A nanobody against a bacterial response regulator receiver protein

The surface we are looking at belongs to a bacterial response regulator receiver protein. The patch that our nanobody covers is made of three helical stretches and a short loop, and it mixes hydrophobic side chains with acidic and basic ones.

Here is the target: MARIMIIDDSLVARMSLKACIPKDAGHELTEGNDGSVAIELYQSFKPDVTFMDLTMPGVDGIVALEAIRRLDPSARVIILTADIQRRTIERVTELGACAVVKKPPAKEAVLAELDKVLADGTKP

And here is the starting nanobody: EVQLVESGGGLVQPGRSLTLSCAASGFAVIDFIMGWYRQAPGKQRELVAAIFFESTSYADSVKGRFTISRDNAKNSIYLQMNSLRPEDTALYYCAAMDIRTPKRYWGQGTQVTVSS

A model of the two together, with the target as the first chain:
Amino acid sequence: MARIMIIDDSLVARMSLKACIPKDAGHELTEGNDGSVAIELYQSFKPDVTFMDLTMPGVDGIVALEAIRRLDPSARVIILTADIQRRTIERVTELGACAVVKKPPAKEAVLAELDKVLADGTKP
Amino acid sequence: EVQLVESGGGLVQPGRSLTLSCAASGFAVIDFIMGWYRQAPGKQRELVAAIFFESTSYADSVKGRFTISRDNAKNSIYLQMNSLRPEDTALYYCAAMDIRTPKRYWGQGTQVTVSS
Repeated sequence: MARIMIIDDSLVARMSLKACIPKDAGHELTEGNDGSVAIELYQSFKPDVTFMDLTMPGVDGIVALEAIRRLDPSARVIILTADIQRRTIERVTELGACAVVKKPPAKEAVLAELDKVLADGTKP
Repeated sequence: EVQLVESGGGLVQPGRSLTLSCAASGFAVIDFIMGWYRQAPGKQRELVAAIFFESTSYADSVKGRFTISRDNAKNSIYLQMNSLRPEDTALYYCAAMDIRTPKRYWGQGTQVTVSS
């Protein structure tokens, strides 16, 4: 069971990602549609893993990623992006993203990241 | 107390440049997400550019033409606006977001009008 936050300005994109997540595993989900919502939800929802799009109106995923990682250096943020340019991947990795998944996400990739969270669901 | 004071707006011909300034007090600009928003008559307020530490973001409509920057010593941010177009006409707001609260603060705005 994990607390999963999904941030993307597209309803279709959020629905597609939710379809990859096992419904019977007891996961708790929350959704947001921009980076400032993501920052707010991070503090109130306290996700175990965040799936976040880079391109959003308002505060985008790059700025939100840096903000979340500074709020919580252990934050697990998986970037979802259609932009797979090497420079983009390098930038988000430098900011502390734990993975980059190409949109639309393959179910296997989503499950692999959830499995990492479940295996590393430690508390100090 | 948090205060944001914008300056540098005005009337300018298409294709020309302007620099907006925002002086901040009550907090250090490096510690907040700083940004420029704009609102044209009849439209919703939109983010133009944001800066936080080493990260910047821009609206698609201004990429390549506008540049946000920060001067920590002067506790200020700037918006360099090049190749101005009539659709850039708007009231431009400086904004600050405290990521911890999170609370957002706004200046009073500076008018930019791009007209021949």

Every structure and every change in binding you will see is computed, with nothing measured at the bench. Numbering runs sequentially along each chain and follows no antibody scheme.

At the start, the nanobody's CDR2 lies against the target helix bearing V63, E66 and R70, and its CDR3 reaches across to the helix bearing S36, I39 and E40. CDR1 touches target V63, and framework residue L47 rests on target G58. Each mutant is compared with the best design so far, which we call the template.

We begin with F to Q at position 53 in CDR2, where the phenylalanine rests against target R70. The substitution is predicted to be deleterious. The mutant cannot be placed reliably on the target, so we have no new contacts with which to explain the result.

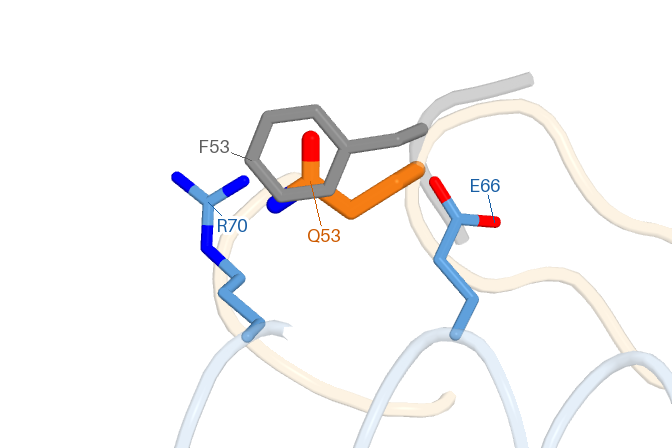
F to Q at binder position 53 near target E66 and R70, with the old side chain gray, the new one orange and target residues blue, as in all the close-ups. Each close-up shows one of several predicted models, with close polar atoms joined by dashes; a bond that most other predictions lack is treated as absent in the text.

Next is S to N at position 57, also in CDR2. The serine touches D60 in the target's loop. Predicted affinity rises, and this mutant becomes the template. The asparagine hydrogen bonds to the backbone of target G58 and D60 while lying against D60 and V63. Its amide probably reaches backbone groups that the shorter serine cannot.

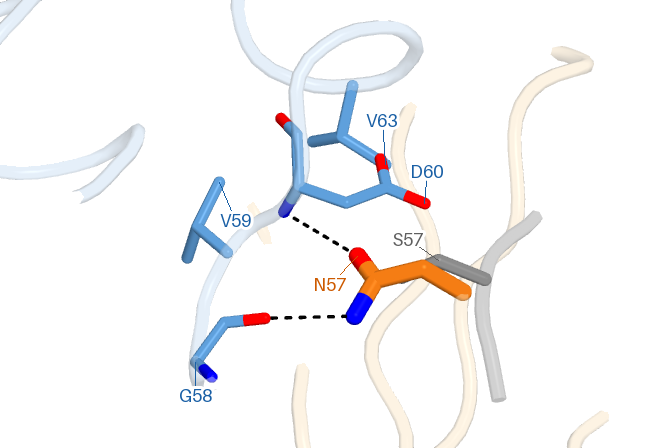
S to N at binder position 57, beside target G58, V59, D60 and V63.

Now take E to R at position 54, a CDR2 residue whose backbone hydrogen bonds to target R91. The calculation favors the substitution, and we carry it forward. In this model the arginine only grazes target E66, so direct contacts explain little. One possibility is that it helps to remove a negative charge from the neighborhood of that glutamate.

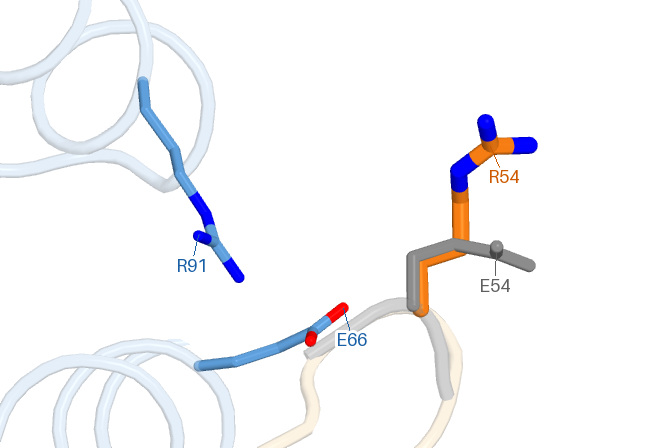
E to R at binder position 54, with target E66 and R91.

In CDR1 we have I to L at position 33, where the isoleucine sits on target V63. This mutant is expected to be a stronger binder, and L33 joins N57 and R54 in the template. The leucine contacts target V59, and CDR3 adjusts as well. Binder M97 trades target S36 for E40, while binder R100 touches target L71 and takes over from I99 the backbone hydrogen bond to target Q43. Moving the side chain's branch point may let the whole face settle differently.

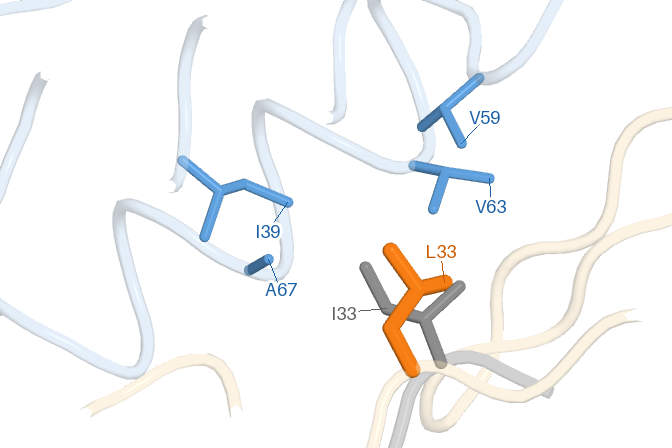
I to L at binder position 33, among target I39, V59, V63 and A67.

Over in CDR3, consider P to H at position 102. The proline lies against target E40. Predicted affinity falls, so the proline stays. The histidine touches target I39, E40 and Q43 and hydrogen bonds to Q43, but E40 loses both its contact with binder M97 and its salt bridge with binder R104. Proline restricts the backbone, and a well-held loop may be worth more here than the added contacts.

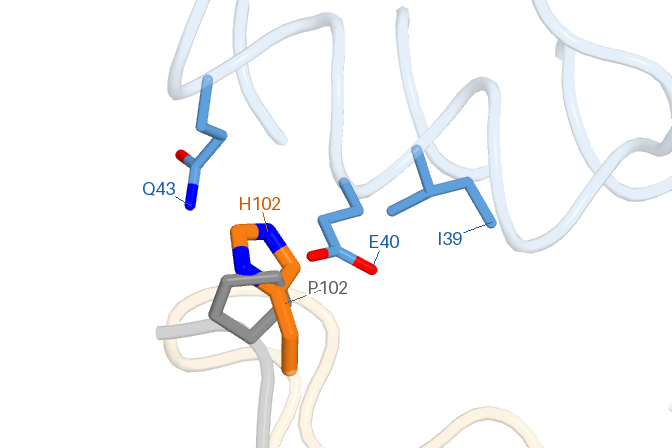
P to H at binder position 102, beside target I39, E40 and Q43.

In the same loop comes I to W at position 99. The isoleucine sits among target I39, A67 and L71, a hydrophobic patch spanning two helices. The calculation strongly disfavors this mutant. It yields no trustworthy bound arrangement, so we can only suppose that the indole is too bulky for the space.

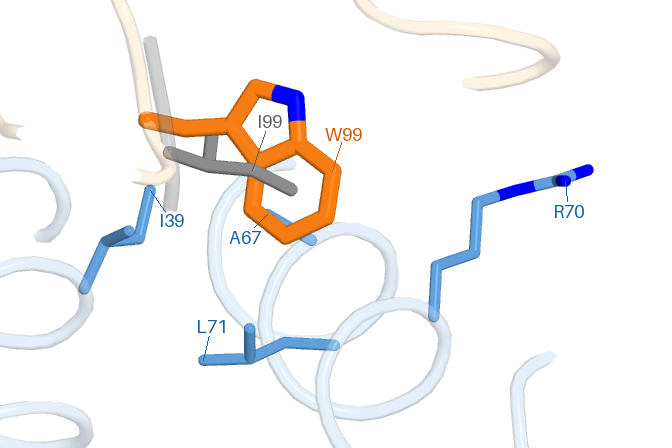
I to W at binder position 99, with target I39, A67, R70 and L71.

Back in CDR2, we try S to A at position 55. The serine touches target I62 and V63, and it hydrogen bonds to target E66 through both its side chain and its backbone. Predicted affinity falls sharply. Alanine touches all three residues but makes neither hydrogen bond, and the backbone bond that binder R54 makes to E66 in the template goes too. The hydroxyl seems to anchor this turn to the glutamate.

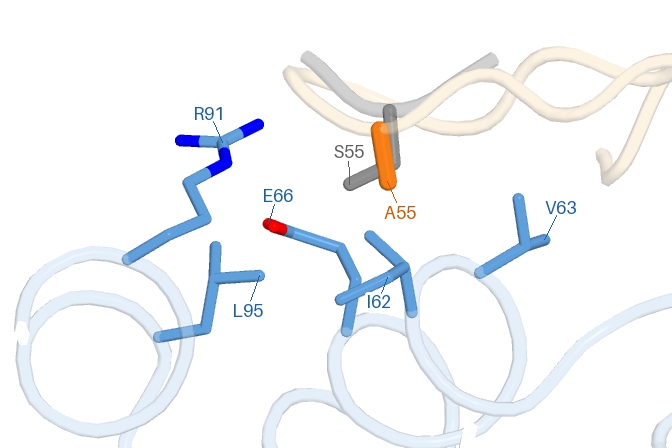
S to A at binder position 55, among target I62, V63, E66, R91 and L95.

What about S to Y at position 55, replacing that same partner of target E66 with a ring that carries its own hydroxyl? The mutant is expected to be a much weaker binder. Tyrosine lies against target I62, E66 and L95 without hydrogen bonding to E66, and binder R54 loses both its backbone bond and its salt bridge to that residue. Presumably this hydroxyl sits too far from the backbone to do the serine's job.

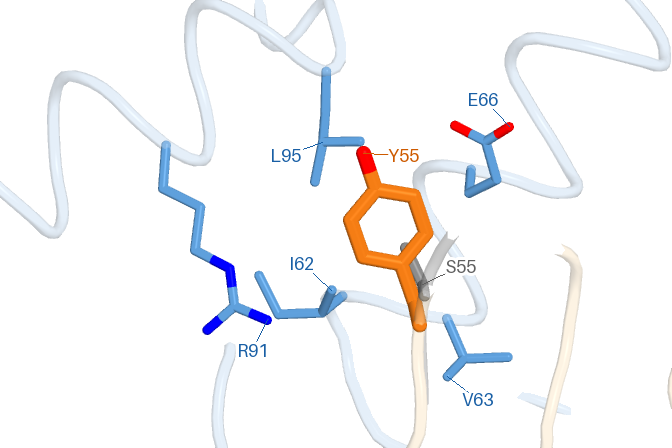
S to Y at binder position 55, among target I62, V63, E66, R91 and L95.

Two residues along, we have N to Y at position 57. The asparagine bonds to the backbone of target G58 and D60 and touches V63. This is predicted to be strongly deleterious. Tyrosine keeps the bond to G58 and rests on G58 and D60, but gives up the D60 bond and the V63 contact. The target's loop appears to suit a compact amide better than either a short serine or a long phenol.

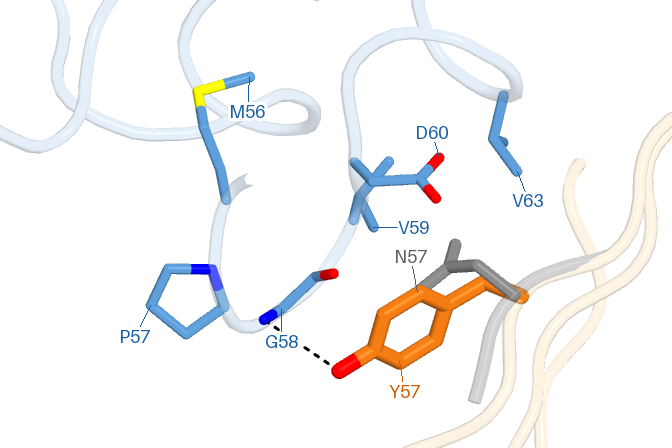
N to Y at binder position 57, alongside target M56 through D60 and V63.

Now consider S to L at position 55, where the serine lies by target I62 and V63 and bonds to E66. The calculation disfavors it. Leucine contacts all three, but the hydrogen bonds to E66 disappear, along with binder R54's links to it. Extra hydrophobic contact may explain why leucine costs less than alanine or tyrosine, yet all three replacements point to the value of the serine's bonds.

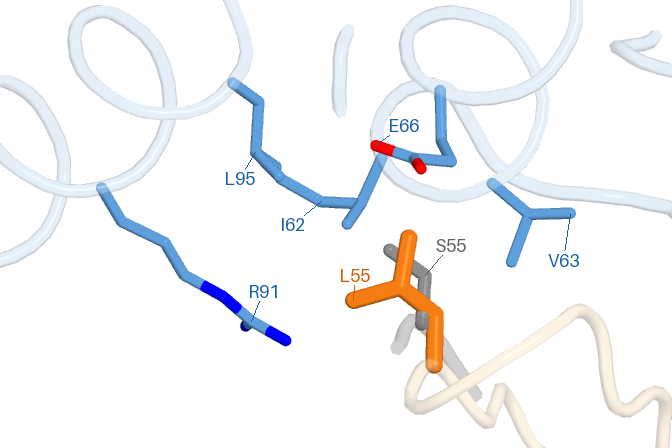
S to L at binder position 55, among target I62, V63, E66, R91 and L95.

The next mutant is F to K at position 53, where the ring leans on target R70. The substitution is predicted to be roughly neutral, and the template keeps its phenylalanine. Lysine lies along target E66 and R70, and both it and binder R54 put positive charge near R70. Contact and repulsion may offset each other. In any case, an aromatic ring does not seem essential here.

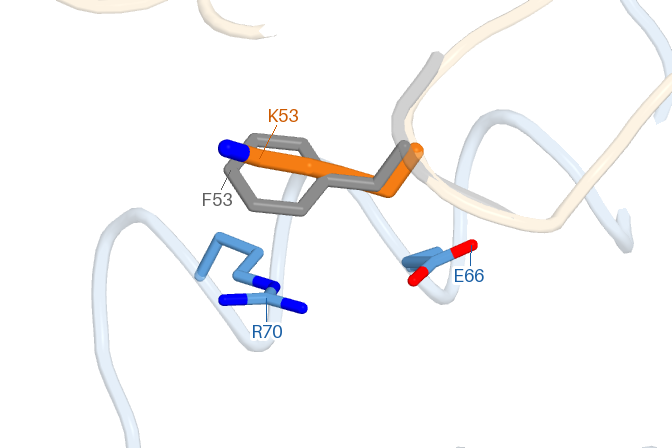
F to K at binder position 53, near target E66 and R70.

We return to CDR3 for M to K at position 97. The methionine touches target I39 and E40. Predicted affinity drops steeply. Lysine forms a salt bridge with E40 but leaves I39, and binder P102 loses its own contact with E40. A charged group is costly to take out of water, and the new ion pair probably cannot repay that cost and the lost hydrophobic contact.

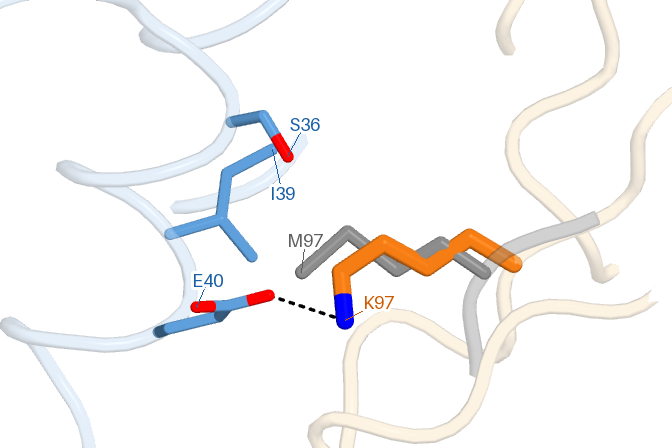
M to K at binder position 97, beside target S36, I39 and E40.

Then there is L to M at position 33, where the template's leucine rests on target V59. We get what is expected to be a far weaker binder. Methionine keeps V59 and reaches target I39 and V63 as well, so the contacts do not account for the loss. Its flexible, unbranched chain may be harder to hold in place than leucine or isoleucine.

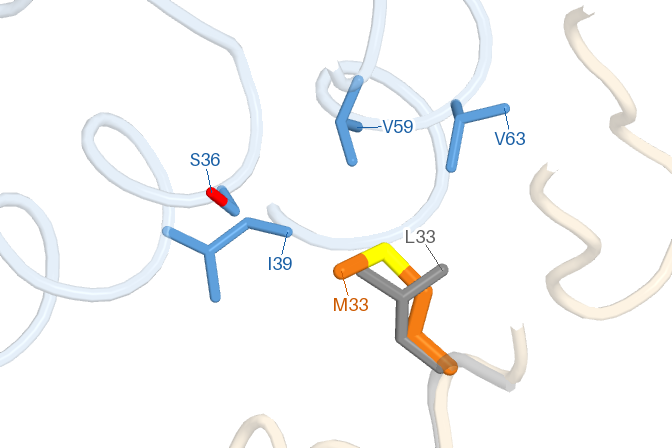
L to M at binder position 33, among target S36, I39, V59 and V63.

Our next substitution is F to P at position 52. This CDR2 ring covers target E66, A67 and R70. The mutant is heavily disfavored by the calculation. Proline touches target V63 and E66, leaving A67 and R70. Binder D31 gains a salt bridge to R70, but binder L33, S55 and M97 lose their respective contacts with target V59, V63 and E40. Both the missing ring and proline's constraint on the backbone could be responsible.

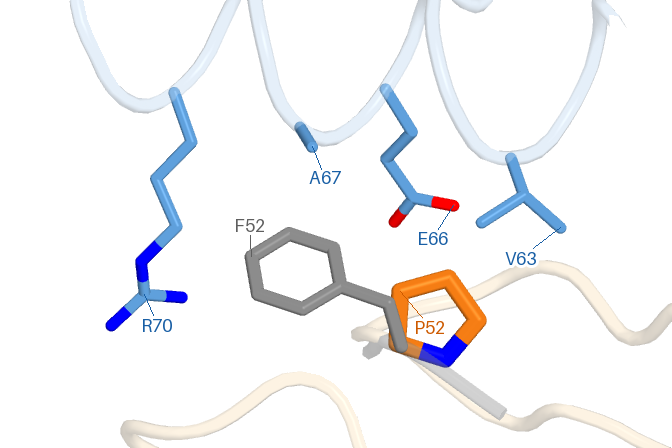
F to P at binder position 52, against target V63, E66, A67 and R70.

Now try P to K at position 102, putting a positive side chain where the proline meets target E40. This is predicted to be deleterious. Lysine touches E40 without forming a salt bridge, and binder M97 slips off that glutamate. As with histidine, losing the proline's rigidity is a plausible cause.

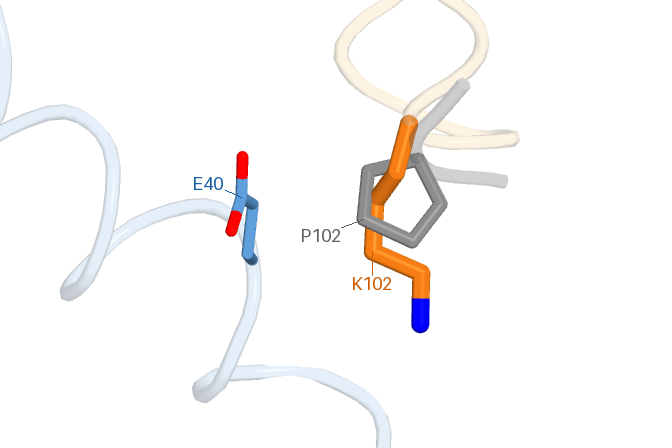
P to K at binder position 102, next to target E40.

We follow it with P to R at position 102, starting from the same contact with target E40. Here predicted affinity falls a long way. Arginine lies against E40 and hydrogen bonds to its backbone. The direction again fits a role for proline in shaping CDR3, although the contacts do not tell us why arginine fares worse than lysine or histidine.

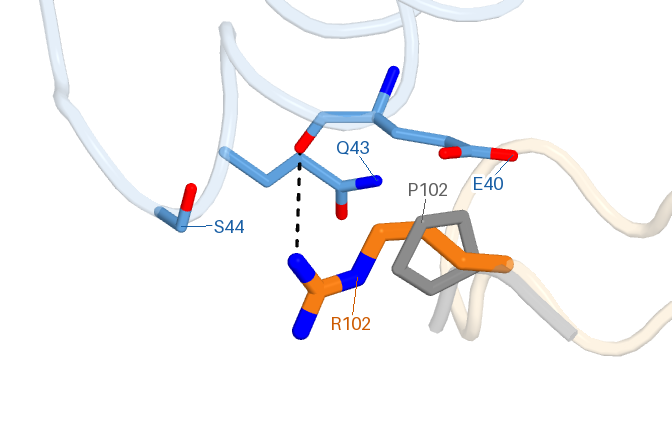
P to R at binder position 102, beside target E40, Q43 and S44.

Next comes F to G at position 53, which removes the side chain that rests on target R70. The substitution is predicted to be beneficial, and it enters the template. Glycine hardly meets target E66 or R70. Binder I99 now contacts R70, while binder R54 loses its salt bridge with E66. Since glutamine is disfavored and lysine neutral, simply removing the ring is unlikely to be the explanation. Glycine's backbone freedom may let the CDR2 turn sit more comfortably.

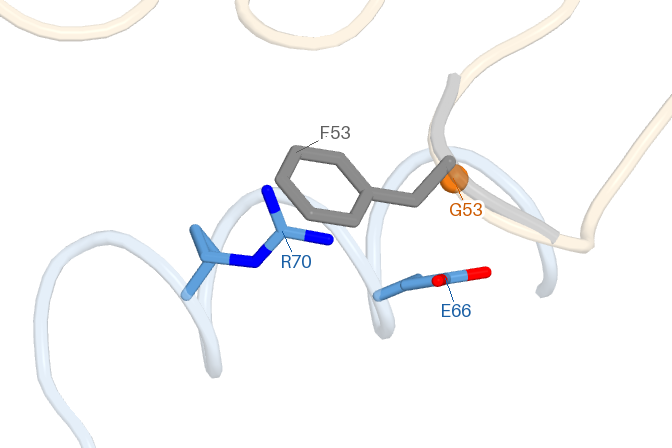
F to G at binder position 53, near target E66 and R70.

On this template we make M to H at position 97, where the methionine now spans target S36, I39 and E40. The mutant is expected to bind more weakly. Histidine only brushes I39, and binder R104 loses its hydrogen bond to S36. Like lysine, this more polar residue seems unable to reproduce methionine's fit against I39.

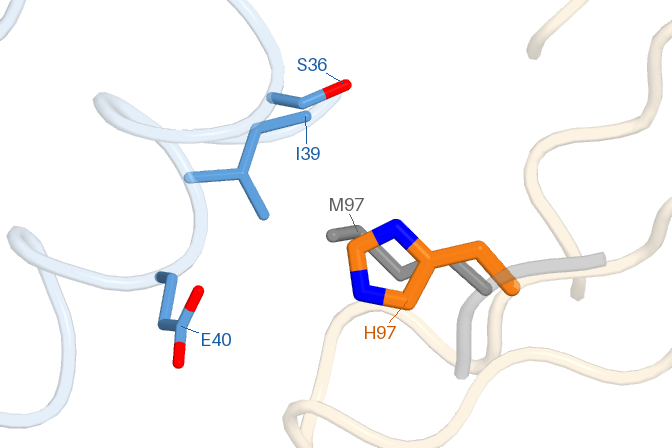
M to H at binder position 97, beside target S36, I39 and E40.

Nearby we have I to Y at position 99, where the isoleucine contacts target I39, A67, R70 and L71. The calculation comes out strongly against it, and the template is unchanged. No dependable placement on the target emerges. Together with the tryptophan result, this suggests that the patch has too little room for a large aromatic ring.

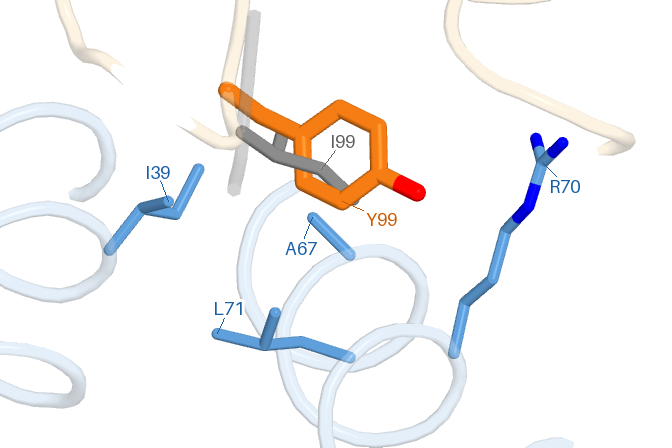
I to Y at binder position 99, with target I39, A67, R70 and L71.

The best design overall therefore carries four substitutions: I to L at position 33, F to G at position 53, E to R at position 54 and S to N at position 57. It is expected to be a much stronger binder than the starting nanobody, and its interface is modelled with confidence.

Here is its sequence: EVQLVESGGGLVQPGRSLTLSCAASGFAVIDFLMGWYRQAPGKQRELVAAIFGRSTNYADSVKGRFTISRDNAKNSIYLQMNSLRPEDTALYYCAAMDIRTPKRYWGQGTQVTVSS

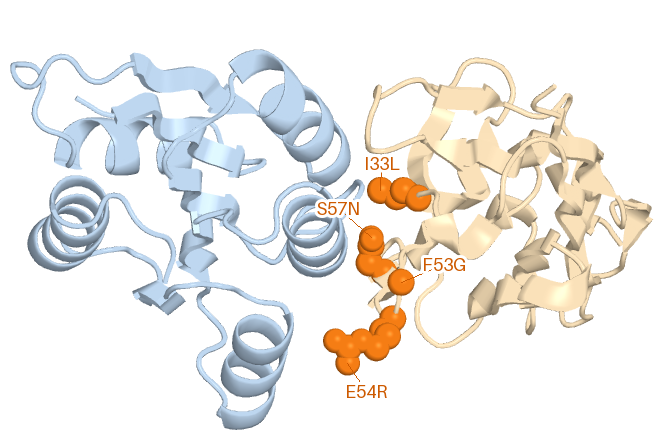
The whole final complex, with the target pale blue, the binder pale orange and the side chains that differ from the start as orange spheres.

So what does this target want from a binder? In CDR2, the predictions favor small, well-placed polar groups: a serine at 55 that hydrogen bonds to target E66 and R91, and an asparagine at 57 that bonds to the backbone of target G58 and D60. They keep phenylalanine at 52 across target E66, A67 and R70, and prefer glycine beside it at 53. At 54 they prefer arginine to glutamate. In the final model that arginine forms a salt bridge with target E94, although it also lies near the like charge of R91.

Elsewhere, the predictions favor medium-sized nonpolar side chains: leucine at 33 on target V59 and V63, methionine at 97 against target I39, and isoleucine at 99 among target I39, A67 and L71. Proline is the preferred residue of those tried at 102. Binder L47, R100 and R104 also contribute contacts, though no mutant tests them.

What the predictions advise against is large aromatic rings at 55, 57 and 99, any loss of the serine's hydrogen bonds, methionine at 33, proline at 52, and basic residues at 97 or 102, however inviting target E40 looks. Several of those mutants gain a contact, a hydrogen bond or a salt bridge and still lose predicted affinity, so always weigh a new interaction against what it displaces.